Designing an antibody against a PemK family regulator

The target is a PemK family transcriptional regulator from Bacillales, and the sequence used may cover just one domain of it. The binder is an antibody Fv with a heavy and a light chain. Residues are numbered sequentially along each chain, not by an antibody scheme.

Target sequence: MNRYQEYIRQCRANASHGEFFFAKFILPNGVPTERPVFVISDDNDKNDVVICVCTKHPPRDDSEFDYAINIRRKEGSLRTNKIYTVEREQLLNPIRYTIDPDDYTEIINKIKNAIRV

Starting design: VH: QVQLVQSGAEVKKPGSSVKVSCKASGGTKSIVSTSWVRQAPGQGLEWMGWIFHPLGQTNYAQKFQGRVIITADESSNTAYMELNSLKSEDTAVYYCAKRFYSLYYSGYKFYYRRKEIWGQGTMVTVSS VL: DIVLTQTPLSLPVSLGDQASISCRSSQSLLFSTGERRLHWYLQKPGQSPKLLIYKVSNRFSGVPDRFSGSGSGTDFTLKISRVEAEDLGVYFCSQKGYDPRPTFGAGTKLELK

The two are predicted to dock like this:
């Protein structure tokens, strides 16, 4: 195992709230995908994490839960109501992204509103 | 009400370091970031860097990369800015600014109000 | 880094005048949703800067409605409909485009003729 592979393995194992990763999973429509995800869980589960999915598309006009996000100059949206439990092994590489405090607060508020109802 | 108090003025020699503190009091659990901004005499504002408290992530202006270290002590609600290898051009007032949000609940939805508060400033003079 | 260019650098006024301050960014601040992260601060003599307008046009708490902000992706304006003595000082625009590293304009000094 080279140093990069060990680094990625540790990043997966330690993935926690507020981090972004590329991840692979199957969407509800059955399509396999690789997308940026935002880790929302903070429960120290060794096997699983809870995430929100990013998309390359801008926020949909009829959704209050889509949030415009720009990761490394690539525009898209975080879908705060598209919440999944995934295995840590489904996380690929971490995304180096320093979240803006205004973005963080808005995202957390939208997640709360998506699950509070 | 959140209040910020910075450490007192300092006089430093070129080549030394300074560490300025910024202590928050009053309702501080919602503070999400601390930024450091300096202002040389008669000049404008210059952003140095910030710390995002929930994740401990820092981001520094390119000009200060390698010379500035921003840290926080969550138990004392205090953020620090250390600037190394001081030069006379580093003579300035150094401000901390904290961003936080007050959360309120209405109509089965959570809302927030964005708030920002600045410290009083710390004069750092670098002279031979 | 995104460079903000303010004009004018000095703006002499009489009390009761309208005042207009321009801020131009070297890159578009427009997100896909139209959001623009351009803010305005006022620094009075001997005081810390205070947030005045955030996200182009939103007045911060306690800011009078004689202050208004507007702008496009690169061109932004702060207007004061009727200048009062308490409005004197230096105005800075500030931005966070796609990069979380904010920058400031050089400032515009609003001062009496």

The site centres on a helical stretch of the target from Pro101 to Asn113, flanked by loop residues Thr98 to Asp100 and Arg116. Around it lie His17, Gly18, Glu64 and the strand residues Tyr67, Ala68, Asn70 and Glu75.

All structures and changes in binding here are computed, and none has been checked by experiment. Each trial makes one or two swaps in the parent, meaning the best design so far.

Trial 1. Problem: Do heavy Tyr112 to Ile and light Glu35 to Gln leave the target bound more firmly than the parent does? Solution: No, about as firmly, by prediction. In CDR-H3, Ile112 keeps the tyrosine's packing on target Thr105, Glu106 and Asn109, but has no hydroxyl to hydrogen-bond with Glu106. In CDR-L1, Glu35 only grazes target Tyr67, and Gln35 makes no lasting contact. Elsewhere, light Lys96 gains a salt bridge to target Asp102 while heavy Tyr101 loses its hydrogen bond to that side chain, so gains and losses may cancel. The parent stays.

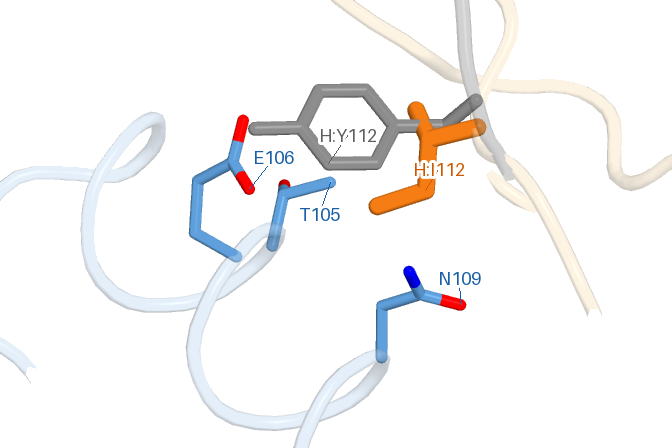
Heavy Tyr112 to Ile beside target Thr105, Glu106 and Asn109, with the old side chain gray, the new one orange and target residues blue. Throughout, dashed lines are the polar contacts of just the one model drawn; some don't hold up in repeat predictions, and the text doesn't count them.

Trial 2. Problem: Does heavy Tyr105 to Trp weaken or strengthen binding? Solution: It is predicted to weaken it. This CDR-H3 tyrosine only brushes target Arg116, yet the tryptophan variant cannot be placed reliably on the target. So slight a contact does not explain the loss, though the larger ring might disturb the loop's shape. The swap is dropped.

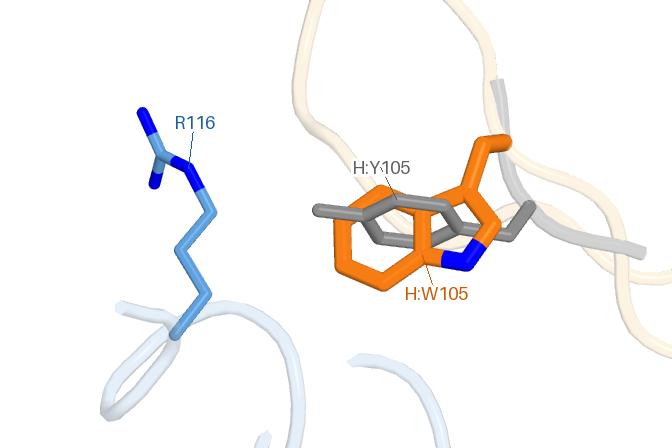
Heavy Tyr105 to Trp, shown with target Arg116.

Trial 3. Problem: Up, down or flat: where does binding go after heavy Tyr111 to Asp and light Arg37 to Glu? Solution: Down, in the prediction. Tyr111 in CDR-H3 has little contact with target Asn109, whereas Arg37 in CDR-L1 hydrogen-bonds to target Tyr67 and forms salt bridges with Asp100 and Asp103. The variant has no dependable bound structure. Putting a negative charge beside those aspartates is a plausible cause, but neither swap is tested alone. Both are discarded.

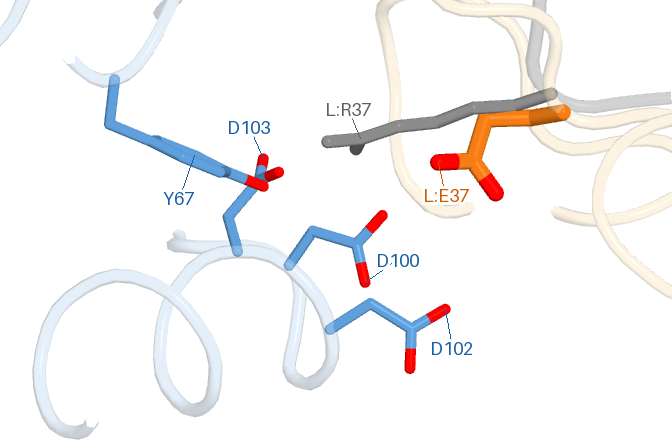
Light Arg37 to Glu, shown with target Tyr67, Asp100, Asp102 and Asp103.

Trial 4. Problem: Would the heavy Asn59 to Ser variant bind more weakly than the parent, or more strongly? Solution: Probably neither, as the two are predicted to be roughly equal. Asn59 in CDR-H2 just reaches target Thr98, and the shorter serine makes no steady contact, so little seems to be at stake. Heavy Arg99 gains a salt bridge to target Asp100, while heavy Pro54 loses its packing on target Tyr104. The parent is retained.

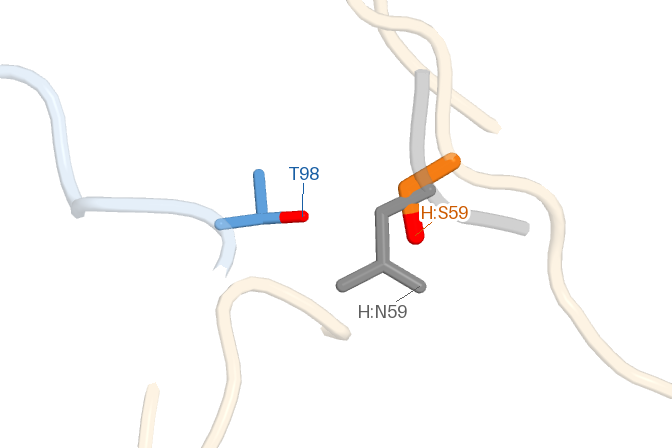
Heavy Asn59 to Ser, shown with target Thr98.

Trial 5. Problem: In which direction does heavy Ser33 to Val push binding? Solution: Upward, as computed. Both side chains pack from CDR-H1 against target Pro101, but valine offers a branched, nonpolar surface that probably suits the proline ring better than a hydroxyl does. Other contacts shift too: light Lys55 gains a salt bridge to target Glu106, and heavy Phe52 loses its packing on target Ile99. The Val33 variant becomes the parent.

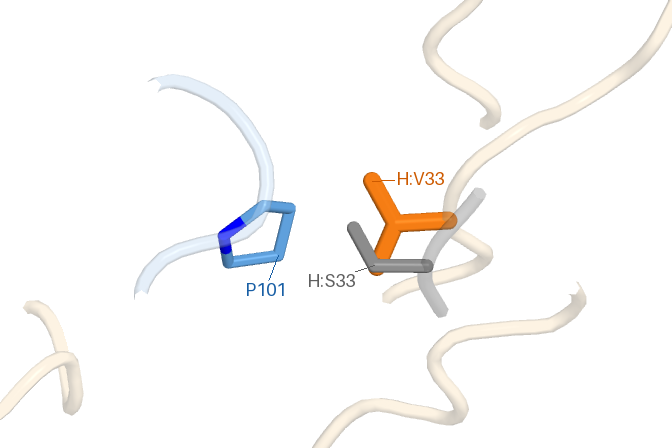
Heavy Ser33 to Val, shown with target Pro101.

Trial 6. Problem: Is heavy Leu55 to Gln affinity-enhancing, affinity-reducing or neutral? Solution: Strongly affinity-reducing, by prediction. Leu55 in CDR-H2 rests on target His17 and Gly18, and with glutamine the binding position becomes uncertain. Glycine has no side chain, so a neighbour can lie close to its backbone, and a polar amide may fill that space poorly. Leucine stays.

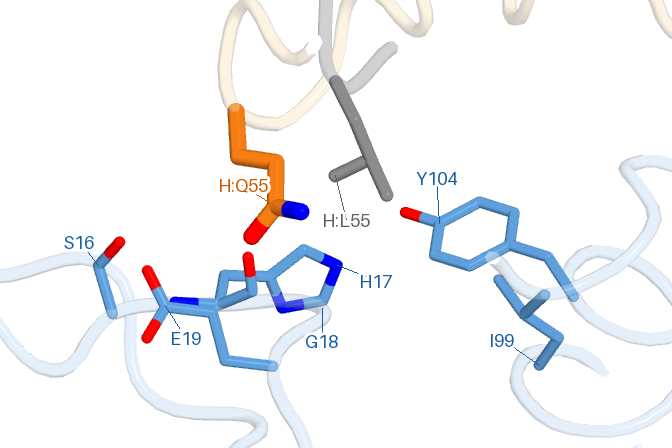
Heavy Leu55 to Gln among target Ser16, His17, Gly18, Glu19, Ile99 and Tyr104.

Trial 7. Problem: Do heavy Leu55 to Tyr and light Ser32 to Ala give a firmer hold on the target than the parent has? Solution: No, the predicted hold is far weaker, and no reliable complex emerges. Tyrosine puts a bulky ring where leucine meets target His17 and Gly18. In CDR-L1, Ser32 lies against target Ala68 and hydrogen-bonds to Glu75 through both backbone and side chain, and alanine lacks its hydroxyl. Either swap could be responsible, and neither is kept.

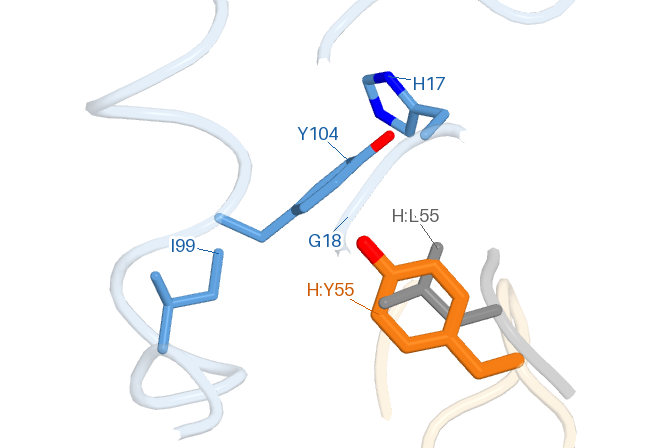
Heavy Leu55 to Tyr, shown with target His17, Gly18, Ile99 and Tyr104.

Trial 8. Problem: Does heavy Leu55 to Phe strengthen or weaken binding? Solution: It weakens predicted binding sharply, leaving no trustworthy placement on the target. Phenylalanine is nonpolar like leucine, so hydrophobicity alone appears insufficient beside target His17 and Gly18. Taken with the glutamine result, this suggests a spot that needs leucine's size and branched shape as well. The parent is unchanged.

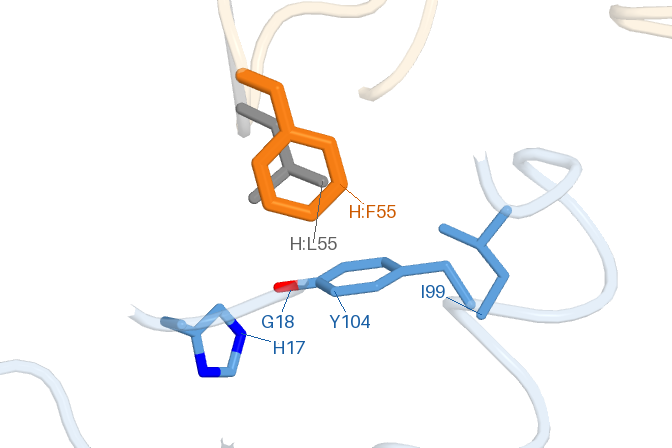
Heavy Leu55 to Phe, shown with target His17, Gly18, Ile99 and Tyr104.

Trial 9. Problem: After heavy Pro54 to Lys and heavy Lys109 to Arg, is binding up, down or flat? Solution: Up, according to the prediction. In CDR-H2, Lys54 packs on target Tyr104 as proline does. In CDR-H3, Arg109 preserves the salt bridge to target Glu64 and adds packing on Asn113, although it comes near the like charge of target Arg116. Heavy Leu55 now also touches target Tyr104 and heavy Leu103 reaches target Lys112, while light Ser32 loses its hydrogen bonds to target Glu75. The added packing may explain the gain, but the credit cannot be divided between the swaps. Both enter the parent.

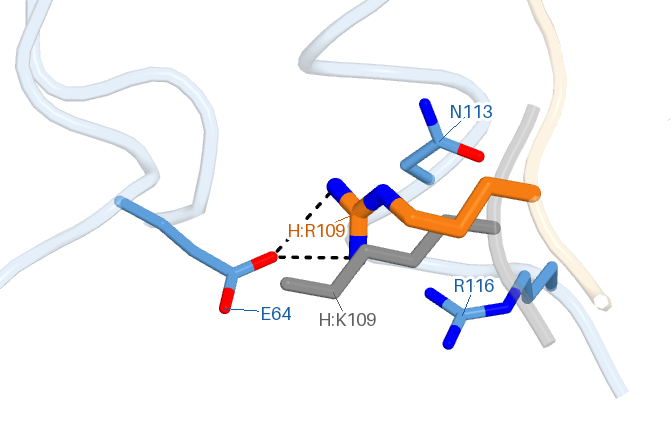
Heavy Lys109 to Arg, shown with target Glu64, Asn113 and Arg116.

Trial 10. Problem: Would a variant with heavy Leu55 to Pro and light Ser32 to Leu bind more weakly or more strongly than the parent? Solution: Much more weakly, the prediction suggests, with no well-defined bound structure. Leu55 now covers target His17, Gly18 and Tyr104, whereas Ser32 scarcely meets target Ala68 and Glu75. Proline is shorter than leucine and constrains the backbone, making it the likelier cause, though a bulkier residue at light 32 could contribute. Both swaps are set aside.

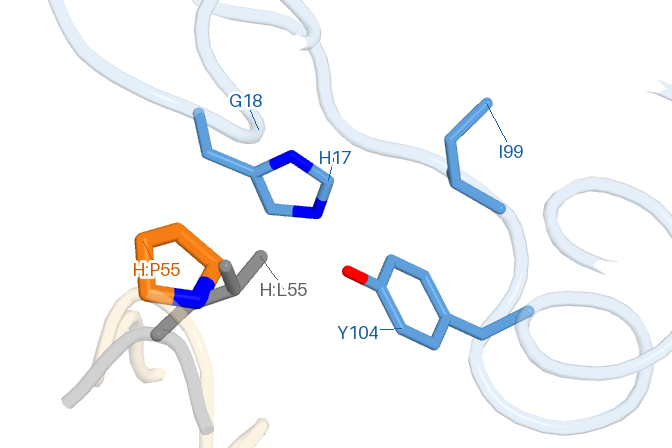
Heavy Leu55 to Pro, shown with target His17, Gly18, Ile99 and Tyr104.

Trial 11. Problem: Which way does heavy Leu103 to Phe move binding? Solution: Upward, in the computed comparison. This CDR-H3 leucine packs only on target Lys112, while phenylalanine spreads across Thr105, Ile108, Asn109 and Lys112. These residues share one face of the helix, which a broad, flat ring probably covers better. Nearby, heavy Tyr101 gains packing on target Pro101, and heavy Tyr112 gains packing and a hydrogen bond with target Glu106. Phe103 is carried forward.

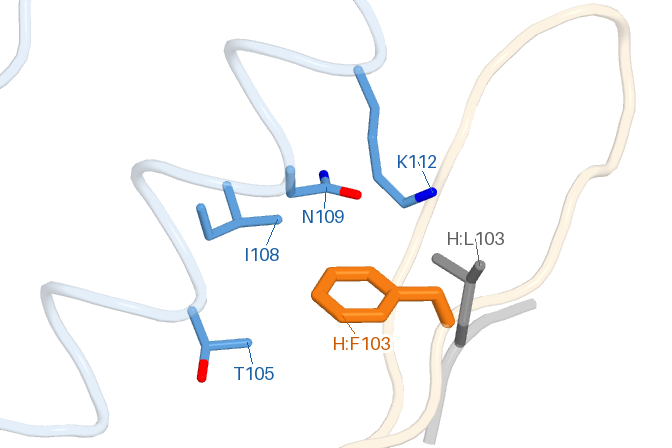
Heavy Leu103 to Phe, shown with target Thr105, Ile108, Asn109 and Lys112.

Trial 12. Problem: Should heavy Phe110 to Tyr be classed as affinity-enhancing, affinity-reducing or neutral? Solution: Neutral, as predicted. Either CDR-H3 residue packs on target Lys112, Asn113 and Arg116 and hydrogen-bonds through the backbone to target Asn109 and Asn113. The added hydroxyl finds no partner on the target, which may be why little changes. The parent keeps phenylalanine.

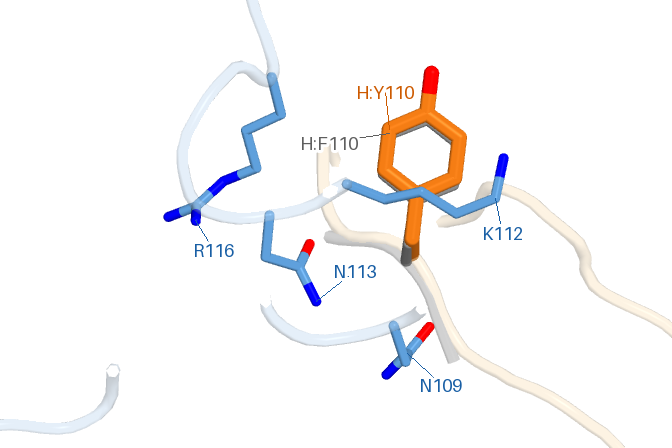
Heavy Phe110 to Tyr, shown with target Asn109, Lys112, Asn113 and Arg116.

Trial 13. Problem: Does heavy Val32 to Ser leave the target bound more firmly than the parent does? Solution: No, it is expected to be held about as firmly. Neither residue at this CDR-H1 position makes lasting contact with the target. Heavy Tyr101 picks up a hydrogen bond to the backbone of target Asp102, with no clear benefit. Valine remains.

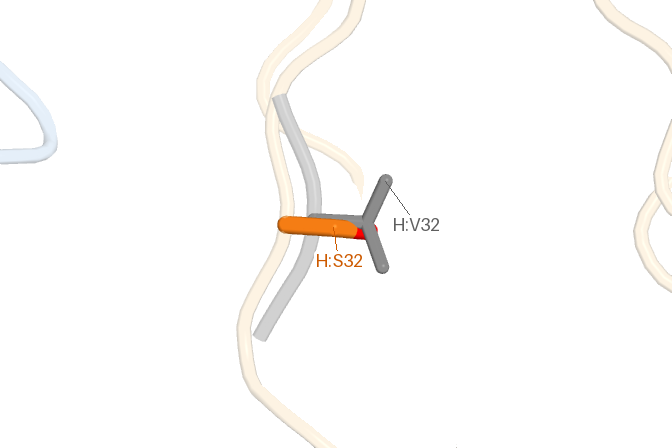
Heavy Val32 to Ser, with no target residue near enough to be drawn.

Trial 14. Problem: Do heavy Phe52 to Trp and heavy Arg114 to Asn weaken or strengthen binding? Solution: They greatly weaken predicted binding, and the variant's position on the target is unresolved. Phe52 in CDR-H2 sits against target Pro101 and Tyr104, where tryptophan may be too large. Arg114 in CDR-H3 forms a salt bridge with target Asp102 that neutral asparagine cannot make. The effects cannot be separated, and neither swap is adopted.

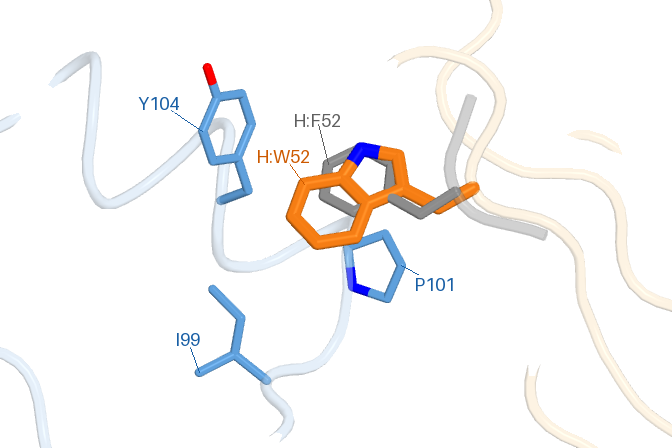
Heavy Phe52 to Trp, shown with target Ile99, Pro101 and Tyr104.

The best design overall comes from trial 11 and carries heavy Ser33 to Val, Pro54 to Lys, Leu103 to Phe and Lys109 to Arg. It is predicted to bind far better than the start, and its interface is modelled with confidence.

Final design: VH: QVQLVQSGAEVKKPGSSVKVSCKASGGTKSIVVTSWVRQAPGQGLEWMGWIFHKLGQTNYAQKFQGRVIITADESSNTAYMELNSLKSEDTAVYYCAKRFYSFYYSGYRFYYRRKEIWGQGTMVTVSS VL: DIVLTQTPLSLPVSLGDQASISCRSSQSLLFSTGERRLHWYLQKPGQSPKLLIYKVSNRFSGVPDRFSGSGSGTDFTLKISRVEAEDLGVYFCSQKGYDPRPTFGAGTKLELK

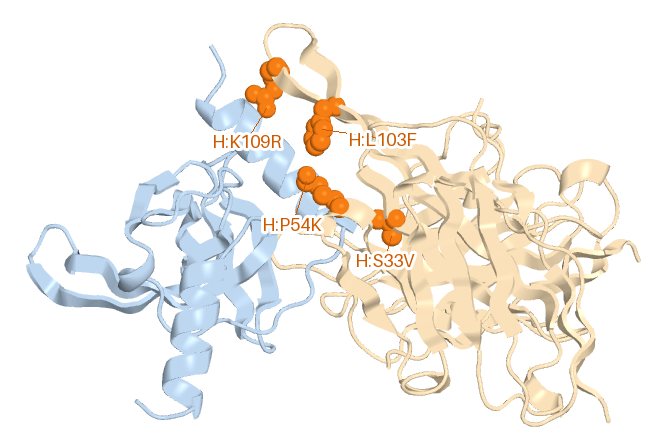
The whole final complex, with the target pale blue, the binder pale orange and side chains that differ from the start as orange spheres.

The predictions favor nonpolar cover around target Pro101 and Tyr104, supplied by heavy Val33, Trp50, Phe52 and Leu55. Along the target helix they favor aromatic rings: phenylalanine at heavy 103, phenylalanine or tyrosine at heavy 110, and heavy Tyr101 beside target Asp102. Positive side chains meet the acidic residues, with heavy Arg99 and Arg114 and light Arg37 and Lys96 facing target Asp100, Asp102 and Asp103, and heavy Arg109 facing target Glu64.

Heavy 32 and 59 appear tolerant of serine. The predictions argue most clearly against replacing heavy Leu55, and also against tryptophan at heavy 105. On the weaker evidence of paired swaps, they discourage enlarging heavy Phe52 and removing or reversing the positive charges that face the target's aspartates.